Biochemist: The target is a TfoX/Sxy family protein from Alphaproteobacteria: MSLQLARAQAEEIAERIAGLGPVAVTRFFSGAGLVLEGVQFAFVIAGSLYLKVDDETRPQFEAAGAAPFSYSGPKKQVVVTSYYETPASVLEEDDTLTAWAADAFGAARRTQAKKPKRARKPKAAKSS

The starting binder is this nanobody: EVQLVESGGGLVQPGGSLRLSCAASGRIEGFYAGGWYRQAPGKGRELVAGIYKGAPPPGYADSVKGRFTISRDNAKNTLYLQMNSLRPEDTAVYYCAFRRLVRRGGRVYVYDYWGQGTLVTVSS

A model of the two together, with the target as the first chain:
Amino acid sequence: MSLQLARAQAEEIAERIAGLGPVAVTRFFSGAGLVLEGVQFAFVIAGSLYLKVDDETRPQFEAAGAAPFSYSGPKKQVVVTSYYETPASVLEEDDTLTAWAADAFGAARRTQAKKPKRARKPKAAKSS
Amino acid sequence: EVQLVESGGGLVQPGGSLRLSCAASGRIEGFYAGGWYRQAPGKGRELVAGIYKGAPPPGYADSVKGRFTISRDNAKNTLYLQMNSLRPEDTAVYYCAFRRLVRRGGRVYVYDYWGQGTLVTVSS
């Protein structure tokens, strides 16, 4: 059951990077999303962790040989250049993974900040 | 407290070379990324080259691949940018930056540190 596996993998990732704050696991496509402060910065699909990317962070993924997320559409391959797979060497150590996840959260926030401004919400309650 | 001091900028002819240095003073524990950025007149700041913990090769902007080389001297806490085959479009203020991850009380905080910038002018 691939969705249950994706959720379990995302929950494991969330625990490994808990120093960033209370990471929530949500449903996303055929997998699971990782959300911090209401902003999705990663997801797990088919056993792979994908991290949010913008122009500032994309070169580090490409230098490591990581590919963007893609899937087959009805008529063509769809490439999502805003998410890249996590290099295996990053997954090996919690501090390294946490650093790359922090950068992904930064990319996600920068991407959100380019949209029209909305009324500011109160910050989320303290984590336990 | 961390201070970043850049050096090595100047005026050079097309095809020439420069080596930029960025020395970090103070405690640098927890730095996981270092990089060079540039800002040309009337343009936004862009990444030139970066070194990242967990990524074996450095990352480069397409416009500088094969011409620029980033390197780090861990003993001296210094980041270098070797710039070869310089072109007029490389003219910009170059900034070094470091990113630090700090763990405190089960929380993680990320800090950015920037140098003052050093001007590189490529002109015949």

Numbering runs sequentially along each chain, with no antibody scheme. Where does the nanobody sit?

Structural biologist: On a mostly helical target surface, where A63, A99 and W100 offer nonpolar contact and E56, E62, D95 and D103 supply negative charge. Every structure here, like every gain, loss or tie, is computed rather than measured. Each variant is built on and compared with the best design so far, the reference.

Biochemist: What does R103→L do in the binder's CDR3?

Structural biologist: It is predicted to bind worse. The arginine forms a salt bridge with target D95 and a hydrogen bond to target T98. A leucine side chain can make neither, though the variant has no reliable pose to confirm that explanation.

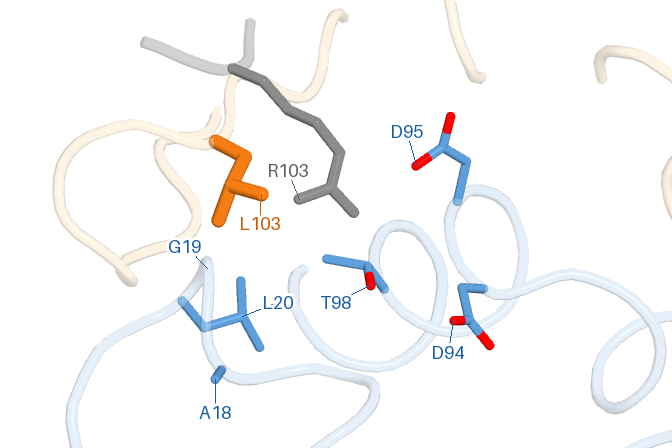
R103→L laid onto the reference pose near target G19, D95 and T98, with the old side chain gray, the new one orange and target residues blue. In every panel, a dashed line is a polar contact in that particular model; the text goes by what most predictions agree on, which may be fewer bonds.

Biochemist: And R103→K?

Structural biologist: The predicted effect is negative again, and the placement is uncertain. Lysine keeps the charge, so arginine's reach or its broad hydrogen-bonding tip may matter.

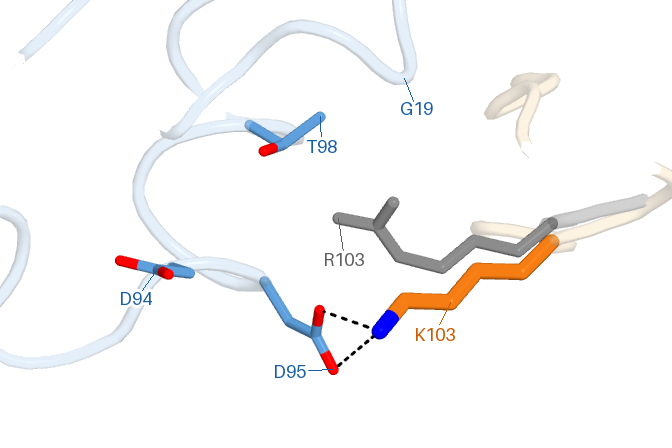
R103→K beside target D94, D95 and T98.

Biochemist: What about D112→E, further along CDR3?

Structural biologist: This variant is predicted to bind far better and becomes the reference. Glutamate carries the same charge one carbon further out, but neither residue holds a steady target contact. Binder R99 is no longer close to target R110, which may relieve repulsion, although that hardly explains so large a gain.

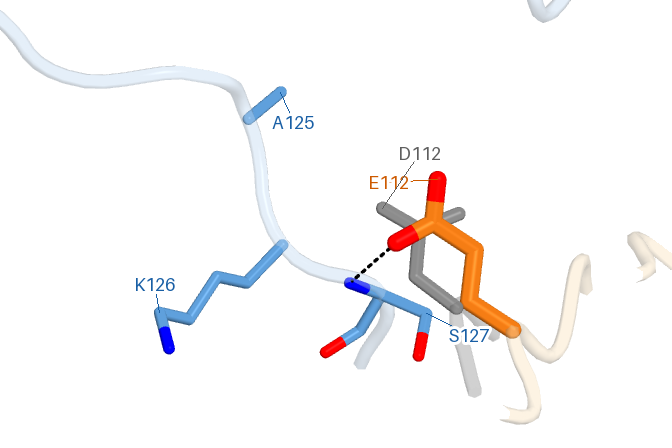
D112→E with target A125, K126 and S127.

Biochemist: What if E112→R reverses that charge?

Structural biologist: It is predicted to be damaging. Arginine gains a salt bridge with target E56 but also approaches target R110, and the repulsion may outweigh the attraction.

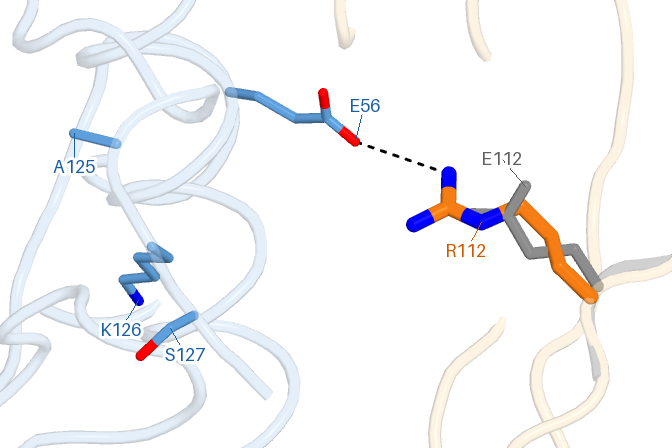
E112→R with target E56 and K126.

Biochemist: And a neutral residue there, E112→T?

Structural biologist: The predicted effect is strongly negative, with no dependable pose. The position seems to prefer a long acidic side chain, for reasons the contacts leave unclear.

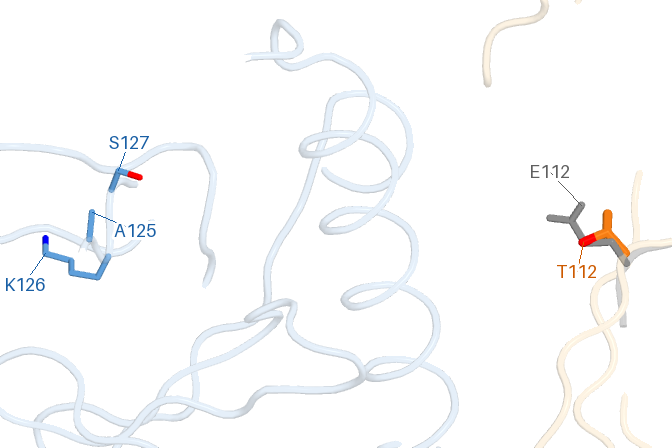
E112→T with target A125, K126 and S127.

Biochemist: How does Y32→K fare in CDR1?

Structural biologist: It is predicted to bind far worse. The tyrosine rests against target A99 and D103 and hydrogen-bonds to D103. The lysine variant cannot be placed reliably, but a complementary charge is apparently no substitute for the ring and hydroxyl.

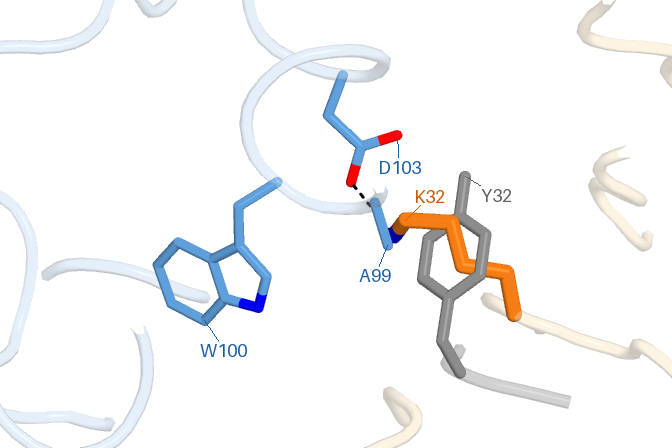
Y32→K near target A99, W100 and D103.

Biochemist: What about V108→N with Y111→S, both in CDR3?

Structural biologist: The pair is predicted to be tolerated, about level with the reference, which stays. Asparagine keeps valine's backbone hydrogen bond and packing with target G19 but loses the packing against target L20 and T98. Binder position 111 has no steady contact either way. Binder R107 gains contact with target G21, while binder R103 loses its bonds to target D95 and T98, so those bonds appear dispensable in this setting.

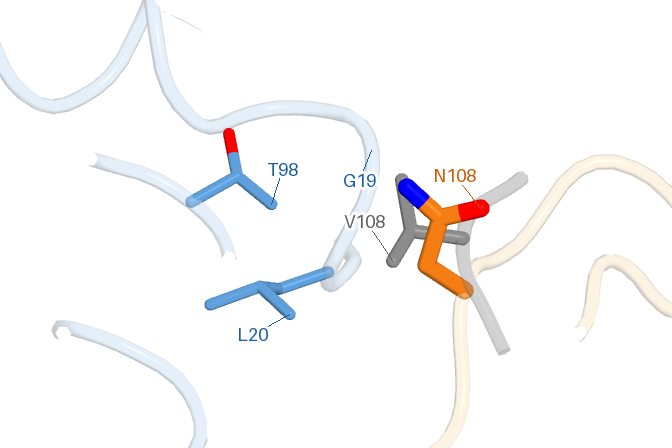
V108→N beside target G19, L20 and T98.

Biochemist: And R107→T with V108→I in the same loop?

Structural biologist: Together they are predicted to bind worse. Isoleucine preserves valine's contacts, and binder position 107 only grazes the target before and after. Binder R103 loses its hydrogen bond to target T98, but that also happens in the tolerated pair, so the cause is unclear.

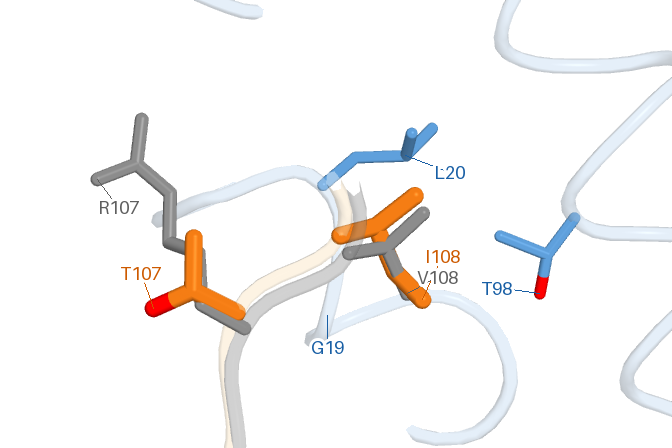
V108→I and R107→T near target G19, L20 and T98.

Biochemist: What does R99→L do in CDR3?

Structural biologist: It is predicted to be severely damaging. The arginine pairs with target D103, and removing that salt bridge plausibly explains the loss, though no trustworthy pose emerges for leucine.

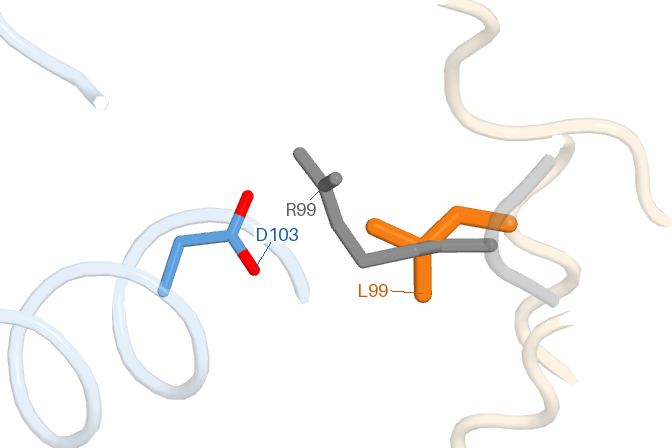
R99→L laid onto the reference pose beside target D103.

Biochemist: How about Y32→S with R107→K?

Structural biologist: The predicted effect is negative. Serine merely brushes target A99, giving up tyrosine's packing and its hydrogen bond to target D103. Lysine, like the arginine before it, only skims target G19. The missing tyrosine is the likelier cause, but the changes are not separated.

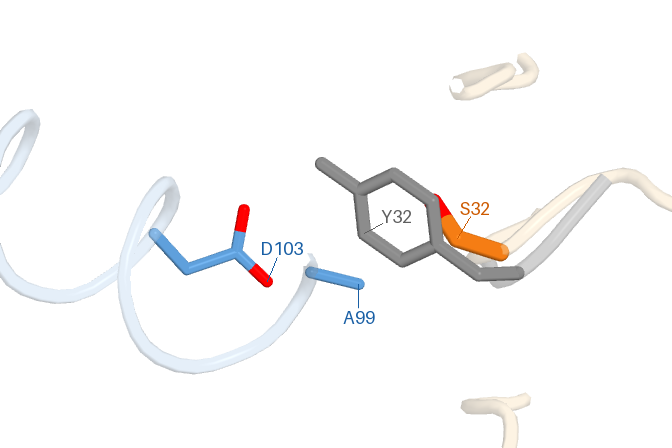
Y32→S beside target A99 and D103.

Biochemist: And P58→L in CDR2 with L101→R in CDR3?

Structural biologist: That variant is predicted to bind far worse, and its pose is unresolved. In the reference, binder P58 lightly touches target A63, while binder L101 lies against target T98 and A99. A long, charged arginine may fit that patch poorly, but either change could be responsible.

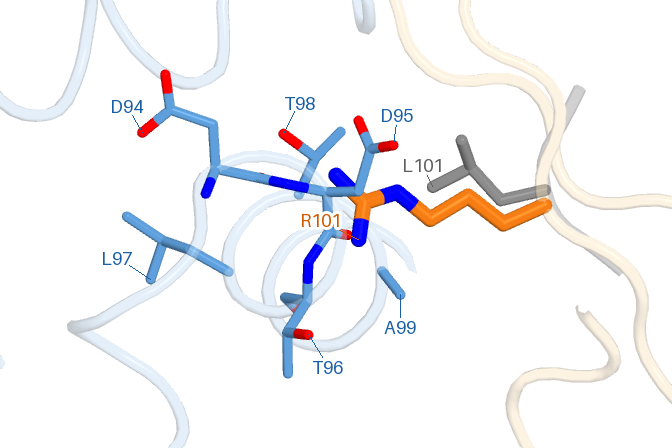
L101→R laid onto the reference pose near target D95, T98 and A99.

Biochemist: What about V110→N in CDR3?

Structural biologist: The predicted effect is strongly negative. Valine makes only glancing contact with target A102, and the variant lacks a reliable pose, so contacts explain little. Perhaps the branched, nonpolar side chain supports the loop's shape.

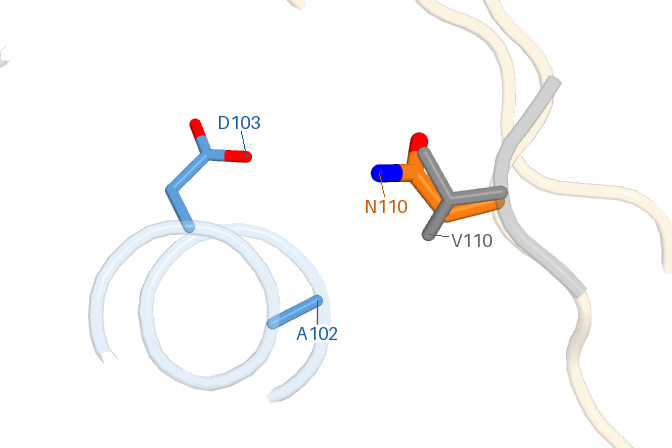
V110→N laid onto the reference pose near target A102 and D103.

Biochemist: What happens with Y32→F?

Structural biologist: It is predicted to bind worse. The ring still meets target A99, but both packing and hydrogen bonding with target D103 disappear, as does a salt bridge between binder K65 and target E62. Since only the hydroxyl is removed, that group appears to matter.

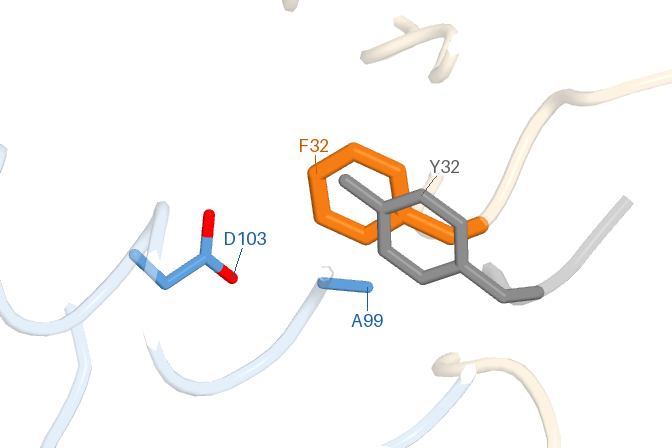
Y32→F beside target A99 and D103.

Biochemist: And I28→L in CDR1 with R100→A in CDR3?

Structural biologist: The pair is predicted to be advantageous, and both changes enter the reference. Neither position contacts the target steadily, so the effect is presumably indirect and cannot be assigned to one of them. In CDR2, Y52 gains packing against target W100 and a hydrogen bond to target D103. Meanwhile, binder K53 and G54 lose backbone hydrogen bonds to target W100 and S89, and binder A55 leaves that tryptophan.

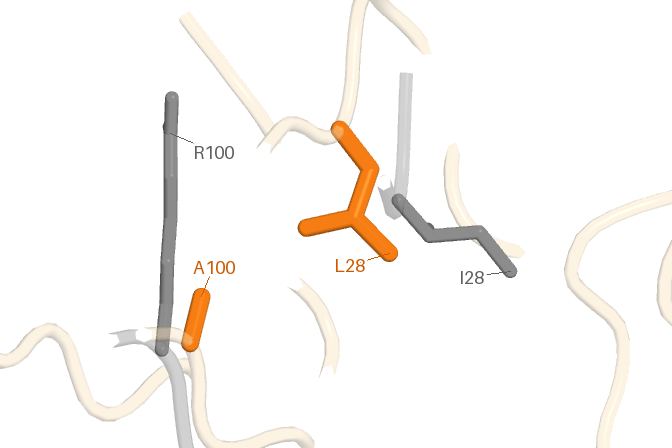
I28→L and R100→A, with the old binder laid onto the new pose and no target residue close enough to draw.

Biochemist: What does P57→G do in CDR2?

Structural biologist: The predicted effect is positive, making this the reference. Proline sits against target A63, whereas glycine hardly reaches it, and the pose shifts. Binder K53 and G54 recover their backbone hydrogen bonds, and K53 gains a salt bridge with target E93. Binder Y52 gives up its new contacts, and binder Y37 leaves target E56. Glycine's flexibility may let the loop settle more comfortably.

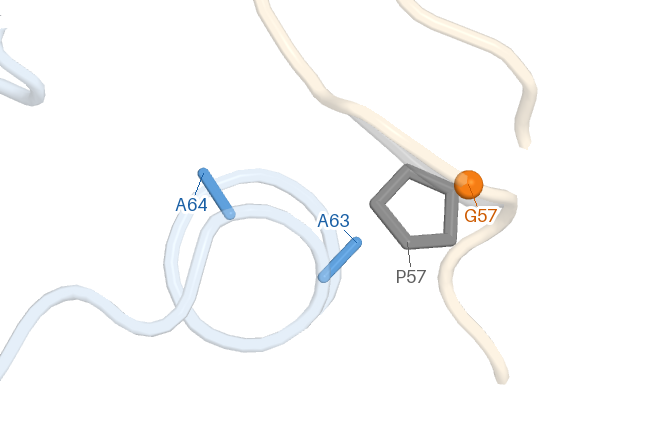
P57→G near target A63 and A64.

Biochemist: How about G34→M in CDR1 with P58→G in CDR2?

Structural biologist: This variant is predicted to bind better, and both changes carry forward. Binder position 34 still has no steady contact, and position 58 still only brushes target A63. Elsewhere, binder K65 pairs with target E62 and binder L101 meets target D95, while salt bridges from binder R45 and K53 to target E56 and E93 are lost. More freedom in CDR2 could help, but so could the methionine.

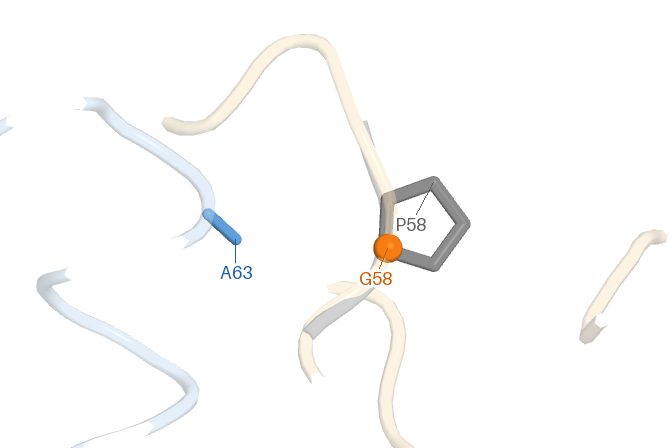
P58→G beside target A63.

Biochemist: What about Y52→T in CDR2?

Structural biologist: It is predicted to be damaging. Threonine keeps tyrosine's packing against target Q60, adds a hydrogen bond to it and contacts target W100. However, binder A55 loses target A63 and A64, and binder L101 loses target D95. The local gains seem to cost packing elsewhere.

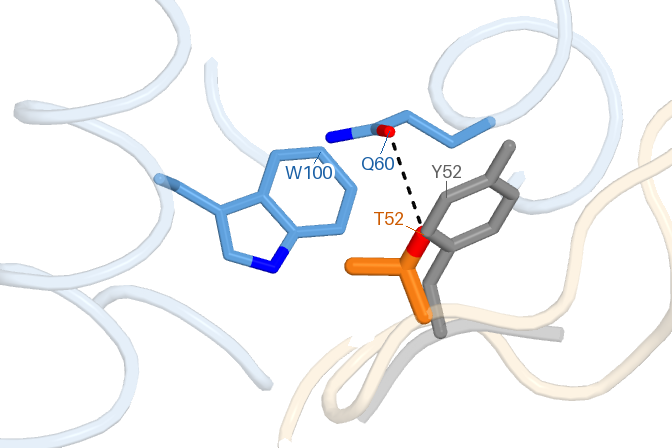
Y52→T near target Q60 and W100.

Biochemist: And Y52→T combined with G59→L, also in CDR2?

Structural biologist: The pair is predicted to bind far worse, with no credible pose. Binder G59 lies just within reach of target P59 and A63. Because Y52→T alone costs less, leucine probably adds harm, perhaps by crowding that helix or restricting the binder's backbone.

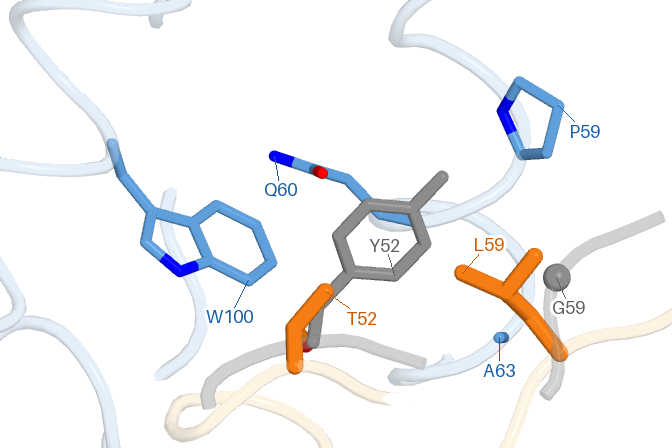
G59→L and Y52→T with target P59, Q60, A63 and W100.

Biochemist: Which design comes out best overall?

Structural biologist: The one carrying I28→L, G34→M, P57→G, P58→G, R100→A and D112→E. It is predicted to bind far better than the start, with a confidently modelled interface.

Its sequence is: EVQLVESGGGLVQPGGSLRLSCAASGRLEGFYAMGWYRQAPGKGRELVAGIYKGAPGGGYADSVKGRFTISRDNAKNTLYLQMNSLRPEDTAVYYCAFRALVRRGGRVYVYEYWGQGTLVTVSS

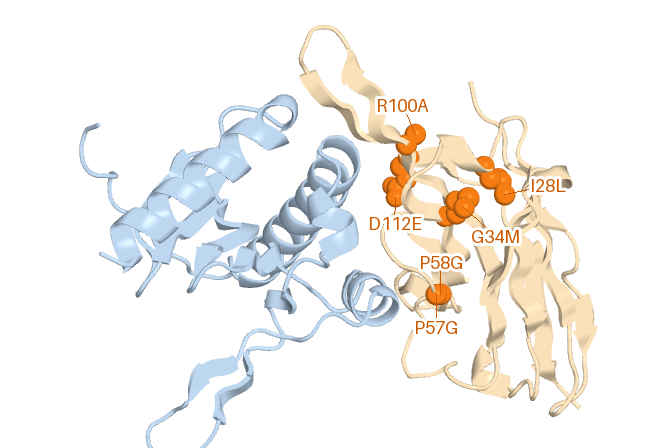
The whole final complex, with the target pale blue, the binder pale orange and side chains that differ from the start as orange spheres.

Biochemist: So what does this target want from a binder?

Structural biologist: The predictions favor arginines at binder positions 99 and 103, facing target D103 and D95 respectively, and a tyrosine at 32 offering both ring and hydroxyl. Binder L101 and V108 supply nonpolar packing around target T98, and the backbone at 108 bonds to target G19. Binder Y52 rests on target Q60, the backbone of binder K53 and G54 bonds to target W100 and S89, and binder L47, A55 and K65 cover the target's E56 to A64 stretch.

They also favor residues with little direct contact: glutamate at binder position 112, valine at 110, glycine at 57 and probably 59, and the pairs L28 with A100 and M34 with G58. They argue against leucine for either key arginine, lysine at 32 or 103, asparagine at 110, threonine at 52, and arginine or threonine at 112. Even on this acidic site, positive charge alone is not enough for better predicted binding.